The target was a PqqD family protein from Tyzzerella sp. An114.

Target sequence: MGRYDKGVCGVKIKEGFFLHEMGNDNVVITAGDAAEIFTGMLRLNDTGVFLWKLLENNPTLDYIIDAFVDEYDVDREIAKEDVLKYIDILRSVGGLEE

Starting nanobody, numbered sequentially along the chain: QVQLVESGGGLVQAGGSLRLSCAASGRTSSIESMGWFRQAPGKEREFVAAIVFILDIEYYADSVKGRFTISRDNAKNTVYLQMNSLKPEDTAVYYCAAKVGVLNPLRPEAYDYWGQGTQVTVSS

The predicted pose of the binder on its target:
Amino acid sequence: MGRYDKGVCGVKIKEGFFLHEMGNDNVVITAGDAAEIFTGMLRLNDTGVFLWKLLENNPTLDYIIDAFVDEYDVDREIAKEDVLKYIDILRSVGGLEE
Amino acid sequence: QVQLVESGGGLVQAGGSLRLSCAASGRTSSIESMGWFRQAPGKEREFVAAIVFILDIEYYADSVKGRFTISRDNAKNTVYLQMNSLKPEDTAVYYCAAKVGVLNPLRPEAYDYWGQGTQVTVSS
């Protein structure tokens, strides 16, 4: 009997995408097979780093939004919009497991 | 509805620096990202760098990473491209582009508005 996966789906960073933090420079780079998917570089501010580190734990969307609200004390609808856009950015460079 | 004006291009020796500016005017409040593309003679227009405003996420093509930096000034609706360690291969017309939606900022087809371009020539 297959698992019915509604409501437990997590968002997962694709293997081979790594956050490299170096002083004031927070960059996402690729290695291995992932370097054939994305050859450029993303540079993240502190908020992007916060969201990236949440994503490393394969969270649900609601978990990410709630953590963002708790960390930055912002309206949940604003947080949801920002989180969804961040996820779309990562998806656009092939950085998410689909 | 949105007008983009590039400036700062010119002739520079290899190893030198230039700073490009792109000023946006008109209905700029709906712009969600701005970027730079370039086109050398006989080549396809290629992505250089972009910034997404919501989280200030910066994108860089592999060919310019570590050498070029994109930034913006919200008060002036202006985006800058600081180009350091320039190489003859960077010679091209540089175009500013602006995007209203959240779609992939790496593709030129995703951009709604374009500037006229500014020539950058890097001599050896």
């Amino acid at each position: 009997m297959g698992r019915y996966d509604k409501g437990v789906c997590g968002v997962k960073i694709k293997e081979g995408f790594f956050l490299h933090e170096m002083g004031n420079d927070n960059v996402v780079i690729t290695a291995g097979d992932a370097a054939e998917i994305f050859t450029g570089m993303l540079r993240l501010n502190d908020t992007g780093v916060f969201l990236w580190k949440l994503l490393e734990n394969n969270p649900t969307l609601d978990y990410i939004i709630d953590a963002f609200v708790d960390e930055y004390d912002v309206d949940r609808e604003i947080a949801k919009e920002d989180v969804l856009k961040y996820i779309d950015i990562l998806r656009s460079v092939g950085g998410l497991e689909e | 509805q949105v007008q983009l004006v590039e400036s700062g291009g010119g002739l520079v020796q290899a190893g030198g620096s230039l700073r490009l500016s792109c000023a946006a005017s008109g209905r700029t409040s709906s712009i969600e990202s701005m970027g730079w593309f370039r086109q050398a003679p006989g080549k396809e227009r290629e992505f250089v760098a972009a910034i997404v405003f919501i989280l200030d996420i910066e994108y860089y093509a592999d060919s310019v990473k570590g050498r070029f930096t994109i930034s913006r000034d919200n008060a002036k609706n202006t985006v800058y491209l600081q180009m350091n360690s320039l190489k003859p291969e960077d010679t091209a017309v540089y175009y500013c582009a602006a995007k209203v939606g959240v779609l992939n900022p790496l593709r030129p087809e995703a951009y709604d508005y374009w500037g006229q371009g500014t020539q950058v020539t890097v001599s050896s």

All structures and binding outcomes here are computer predictions, not measurements.

## Step 1: N104Y

N104, in the binder's CDR3, lay against target S92 and hydrogen-bonded to its backbone. The N104Y variant was predicted to bind about as well as the starting design, which remained the template for further replacements. Tyrosine kept the packing without the hydrogen bond, suggesting that this bond mattered little.

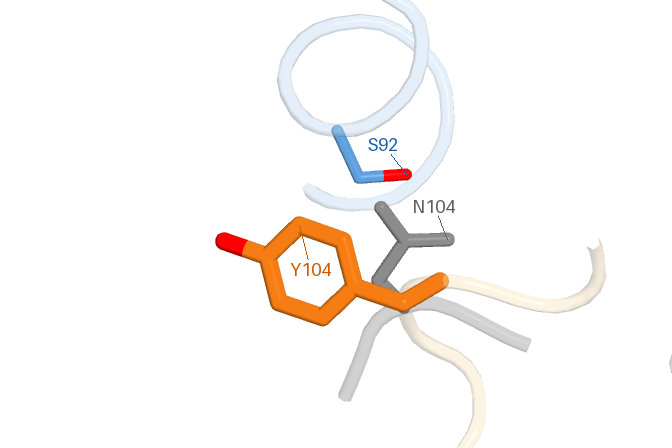
N104Y beside target S92, with the old side chain in gray, the new one in orange and target residues in blue. Each close-up shows one of several predicted models, with close polar atoms joined by dashes; some don't hold up in repeat predictions, and the text doesn't count them.

## Step 2: L55F

L55, in CDR2, touched target T47 and Y86, and its backbone hydrogen-bonded to target N45. With L55F, modelled association was favored over the template, and the replacement was carried forward. Phenylalanine kept those contacts and also reached target L51, F68 and D82. The ring probably filled a largely hydrophobic pocket that leucine had only partly occupied.

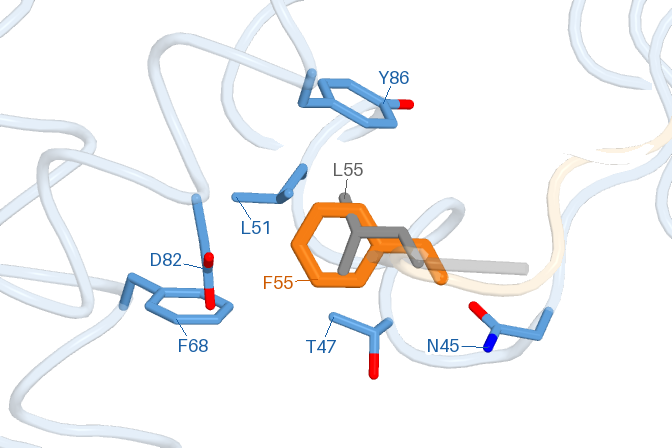
L55F with target N45, T47, L51, F68, D82 and Y86.

## Step 3: F55G

Glycine next replaced the ring that sat among target T47, L51, F68, D82 and Y86. Relative to the template, F55G seemed to strongly disfavor complex formation in the model. No reliable binding arrangement emerged, presumably because glycine left the pocket empty and loosened the loop.

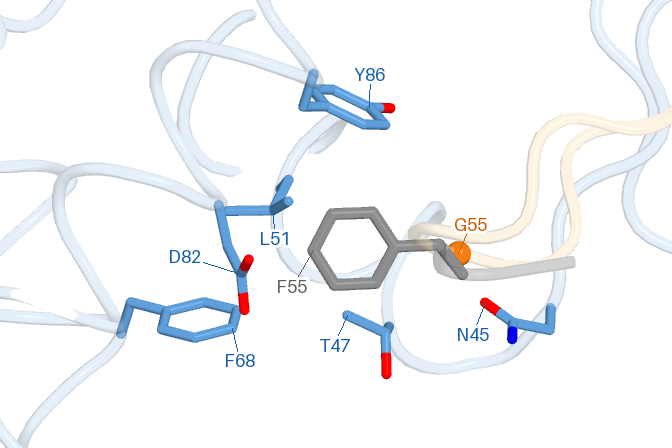
F55G with target N45, T47, L51, F68, D82 and Y86.

## Step 4: I54Y

The neighboring CDR2 residue, I54, rested on target D82 and K85. The I54Y variant was expected to lose affinity. Tyrosine kept both contacts and hydrogen-bonded to D82, while binder V102 gained a contact with target I89 and binder N104 bonded to the S92 backbone. The contacts alone did not explain the loss.

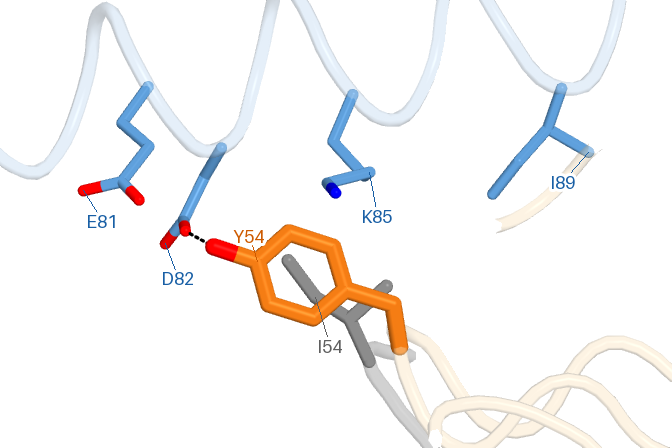
I54Y with target E81, D82, K85 and I89.

## Step 5: F55R

Arginine was tried in place of F55, the ring lodged against target L51, F68 and Y86. Set against the template, F55R was predicted to be a far weaker binder, and the complex could not be modelled with confidence. Burying a charge among those nonpolar side chains was probably too costly, even with target D82 nearby.

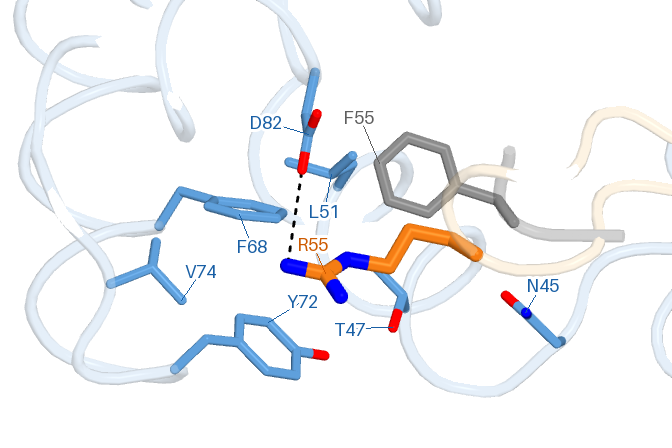
F55R with target N45, T47, L51, F68, Y72, V74 and D82.

## Step 6: E58D

Binder E58, in CDR2, met target R43 through a backbone-to-backbone hydrogen bond, packing and a salt bridge. With E58D, predicted association was heavily disfavored relative to the template. All three interactions survived, so the cause was unclear. Aspartate is one methylene shorter and less suited to an extended backbone, which may have strained the pairing.

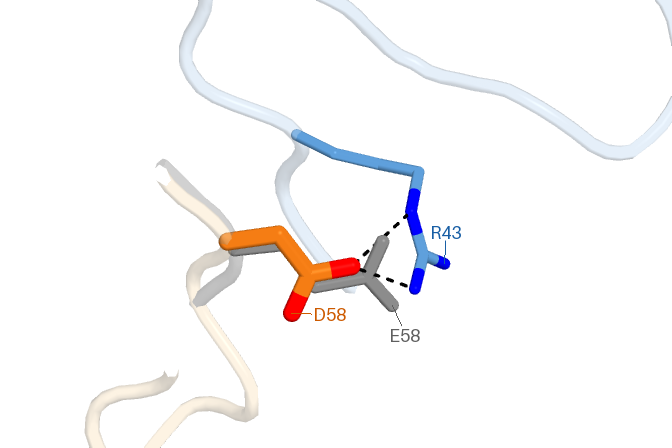
E58D beside target R43.

## Step 7: I54H

Histidine replaced I54, which packed against target D82 and K85. I54H appeared to disfavor the computed complex. It kept both contacts and hydrogen-bonded to D82, but the surroundings shifted. Binder F55 lost target F68, binder D62 lost target T39, and binder Y59 traded target I89 for F38, while V102 and N104 made the same gains as with I54Y. The new bond apparently did not make up for losing isoleucine's fit.

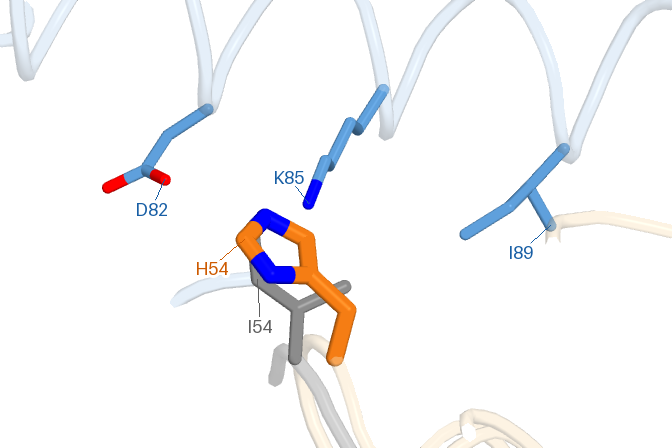
I54H with target D82, K85 and I89.

## Step 8: Y59K

Y59, in CDR2, covered a hydrophobic patch formed by target L42, I89 and V93. The Y59K variant was predicted to lose much of its affinity. Lysine still touched L42 and V93 but not I89, and binder D62 came away from target T39. A flexible, charged chain was probably a poor substitute for a broad ring on this surface.

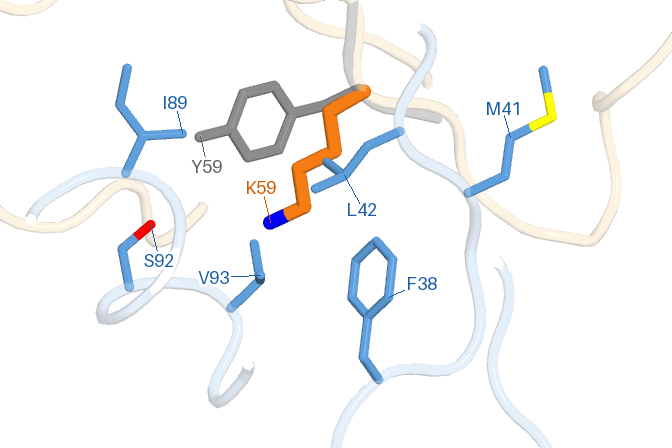
Y59K with target F38, M41, L42, I89, S92 and V93.

## Step 9: E58Q

Glutamine replaced E58, the salt-bridge partner of target R43. E58Q was modelled as an equivalent binder, and the template stayed unchanged. The salt bridge disappeared, the backbone bond and packing remained, and target I89 passed from binder Y59 to V102 as Y59 picked up target F38. Taken with E58D, this suggested that side-chain length or backbone preference mattered more than charge.

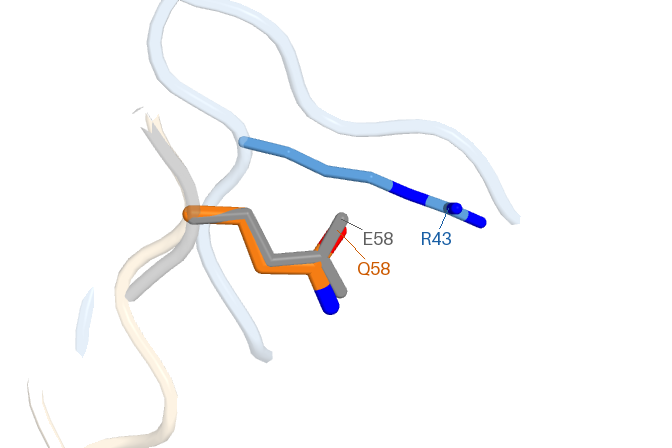
E58Q beside target R43.

## Step 10: F55Y

This replacement added a hydroxyl to the ring packed against target T47, L51, F68, D82 and Y86. For the binder carrying F55Y, computed association was strongly disfavored. Yet tyrosine retained every contact and hydrogen-bonded to the D82 backbone, and binder N104 engaged target S92. The contacts gave no clear explanation, though the hydroxyl may have crowded the pocket or been costly to strip of water.

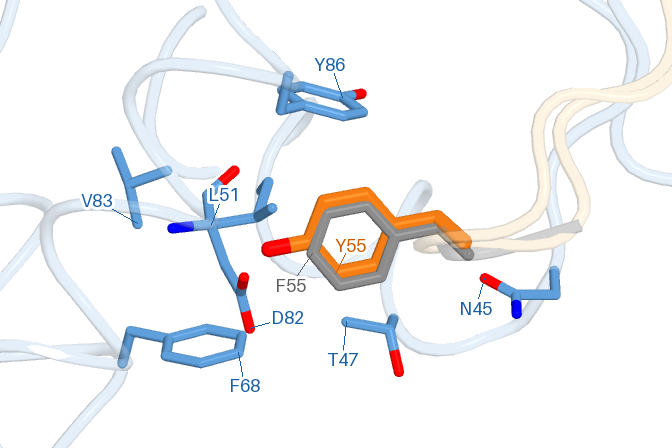
F55Y with target N45, T47, L51, F68, D82, V83 and Y86.

## Step 11: P105V

P105, in CDR3, only grazed target S92. In the prediction, P105V favored complex formation, and it joined L55F in the template. Valine itself made no persistent contact, but binder V102 and L103 both gained packing on target I89, which binder Y59 gave up. The benefit was probably indirect, with the loop settling differently once freed from proline's constraint.

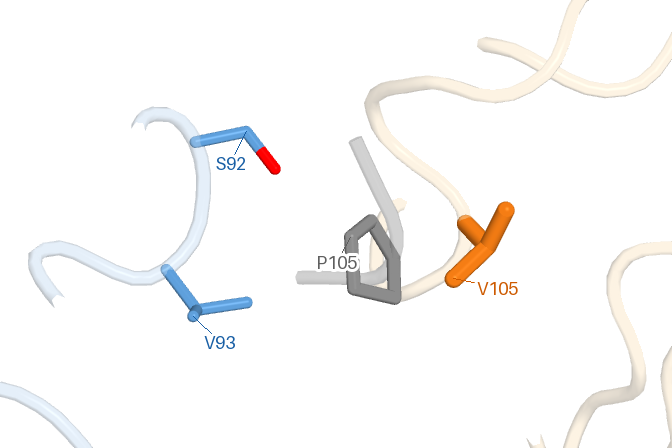
P105V near target S92 and V93.

## Step 12: Y59S

In the new template, binder Y59 rested on target L42. The Y59S variant was expected to lose affinity. Serine merely brushed target M41 and L42, although binder V52 gained a contact with target I89. As with lysine, the likely cost was the loss of aromatic cover over the hydrophobic patch.

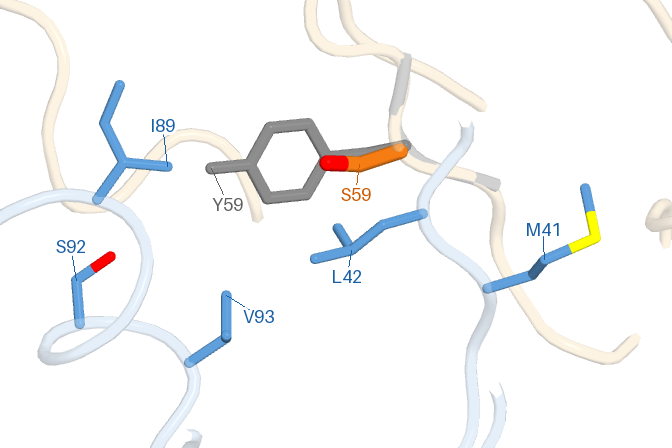
Y59S with target M41, L42, I89, S92 and V93.

## Step 13: L103E

L103, in CDR3, lay against target D88 and I89. L103E was predicted to bind as well as the template and was not adopted. Glutamate made only glancing contact with target D88 and S92, so leucine's packing seemed dispensable, perhaps because this position could turn toward solvent.

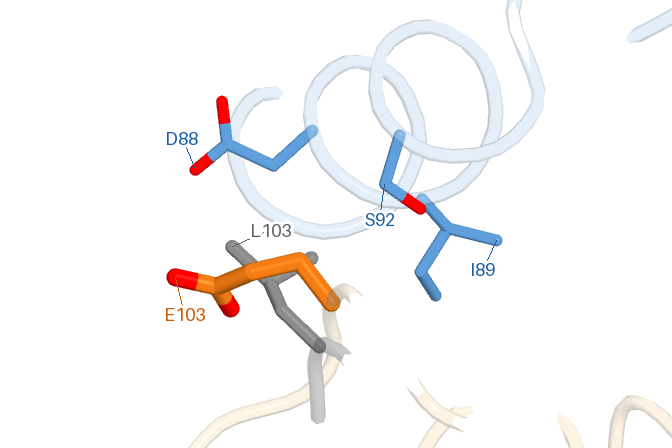
L103E with target D88, I89 and S92.

## Step 14: I54N

Asparagine replaced I54 at its site against target D82 and K85. With I54N, modelled association was less favorable than for the template. Asparagine hydrogen-bonded to D82 but packed only against K85. Tyrosine, histidine and asparagine had each made such a bond and fallen short, suggesting that a branched, nonpolar side chain suited this spot despite its charged neighbors.

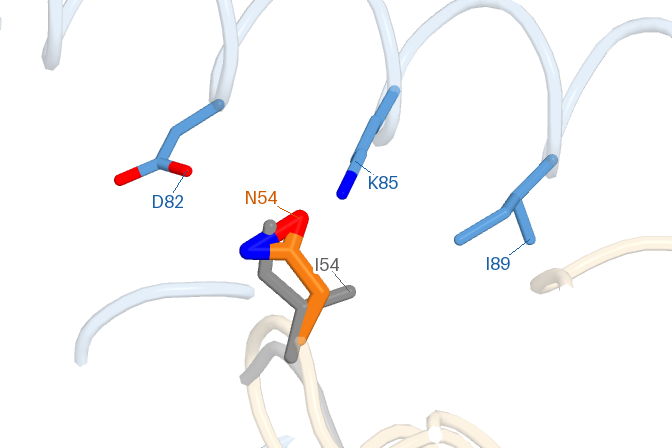
I54N with target D82, K85 and I89.

## Step 15: F55L

This step restored the original leucine in place of the ring spanning target T47, L51, F68, D82 and Y86. Relative to the template, F55L disfavored the predicted complex. Leucine kept T47, Y86 and the backbone bond to target N45 but lost the other three contacts, supporting the idea that phenylalanine's advantage lay in filling the pocket.

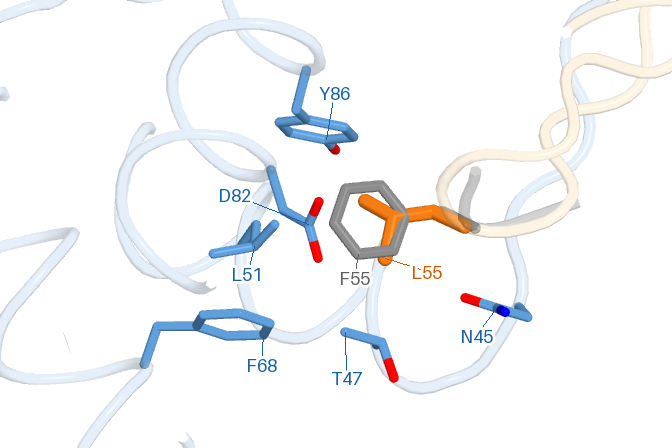
F55L with target N45, T47, L51, F68, D82 and Y86.

## Step 16: I57L

I57, in CDR2, nestled against target L44, Y86 and I89. The I57L variant was computed to lose affinity. Leucine kept L44 and I89 but exchanged Y86 for target L42. Because the two residues are isomers, shape was the likely cause, with isoleucine's branching better placed to reach Y86.

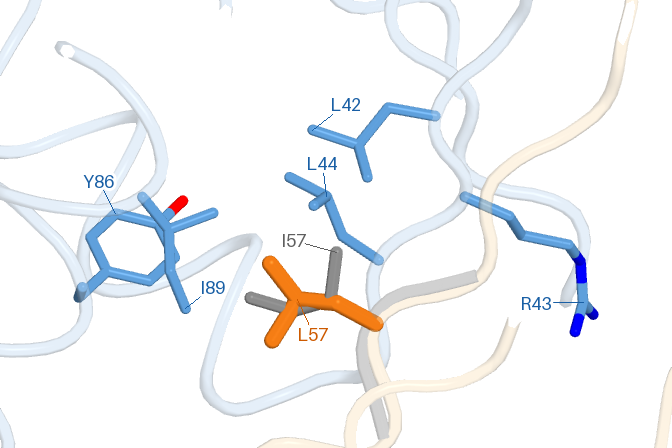
I57L with target L42, R43, L44, Y86 and I89.

## Step 17: F55G

Glycine again replaced the ring held by target T47, L51, F68, D82 and Y86, now with V105 in the binder. Set against the template, F55G was predicted to be a much weaker binder. Once more no dependable complex emerged, so the altered CDR3 apparently could not compensate for an empty pocket.

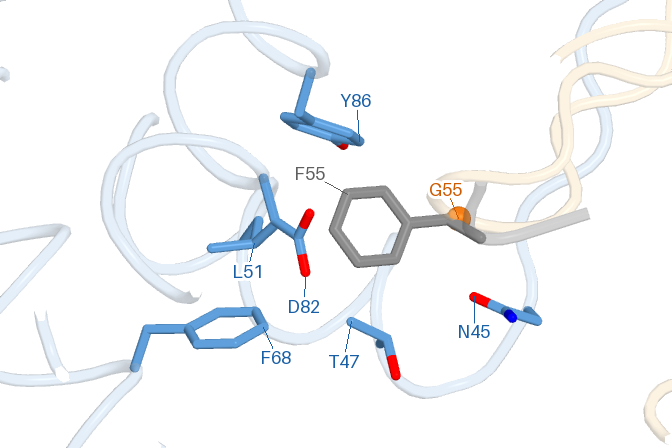
F55G with target N45, T47, L51, F68, D82 and Y86.

## Step 18: L106M

L106, in CDR3, had touched target F38 at the start but made no consistent contact in the template. With L106M, predicted association was favored, and the replacement was kept. Methionine packed against F38, probably because its longer, flexible chain could reach the ring, a good partner for its polarizable sulfur.

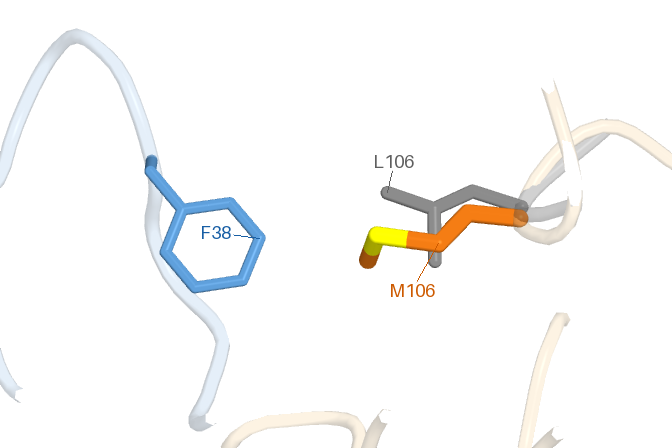
L106M beside target F38.

## What the target wanted

The best design carried L55F/P105V/L106M and was predicted to bind far better than the starting nanobody, with a confidently modelled interface.

Final sequence: QVQLVESGGGLVQAGGSLRLSCAASGRTSSIESMGWFRQAPGKEREFVAAIVFIFDIEYYADSVKGRFTISRDNAKNTVYLQMNSLKPEDTAVYYCAAKVGVLNVMRPEAYDYWGQGTQVTVSS

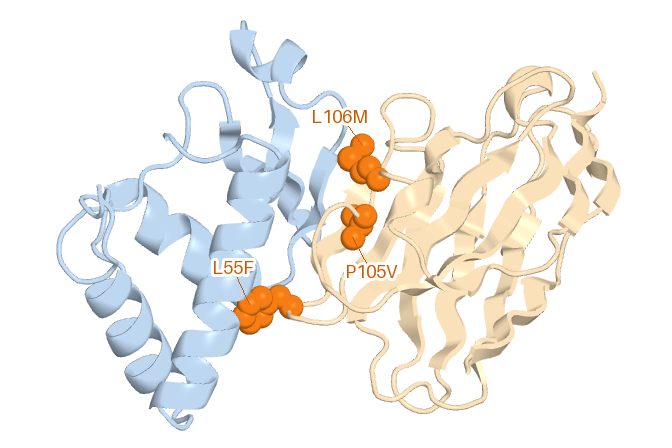
The whole final complex, with the target in pale blue, the binder in pale orange and the side chains that differ from the start as orange spheres.

The predictions favored an interface carried by CDR2, above all by phenylalanine at binder position 55, in the pocket lined by target T47, L51, F68, D82 and Y86. Leucine there was worse, and glycine, arginine and tyrosine far worse. Around it, they favored isoleucine at 54 against target D82 and K85, isoleucine at 57 against target L44, Y86 and I89, and tyrosine at 59 over target L42 and V93.

Binder positions 58 and 60 paired through their backbones with target R43 and M41. Glutamate or glutamine suited 58, whereas aspartate did not. Binder Y60 and the salt bridge from binder E32 to target K85 were present at both start and finish but went untested.

In CDR3, the predictions favored valine over proline at 105 and methionine at 106 against target F38, while 103 and 104 each tolerated the one replacement tried. They argued against trading a close nonpolar fit for a hydrogen bond at 54 or 55, and against putting a charged or small side chain at 55 or 59.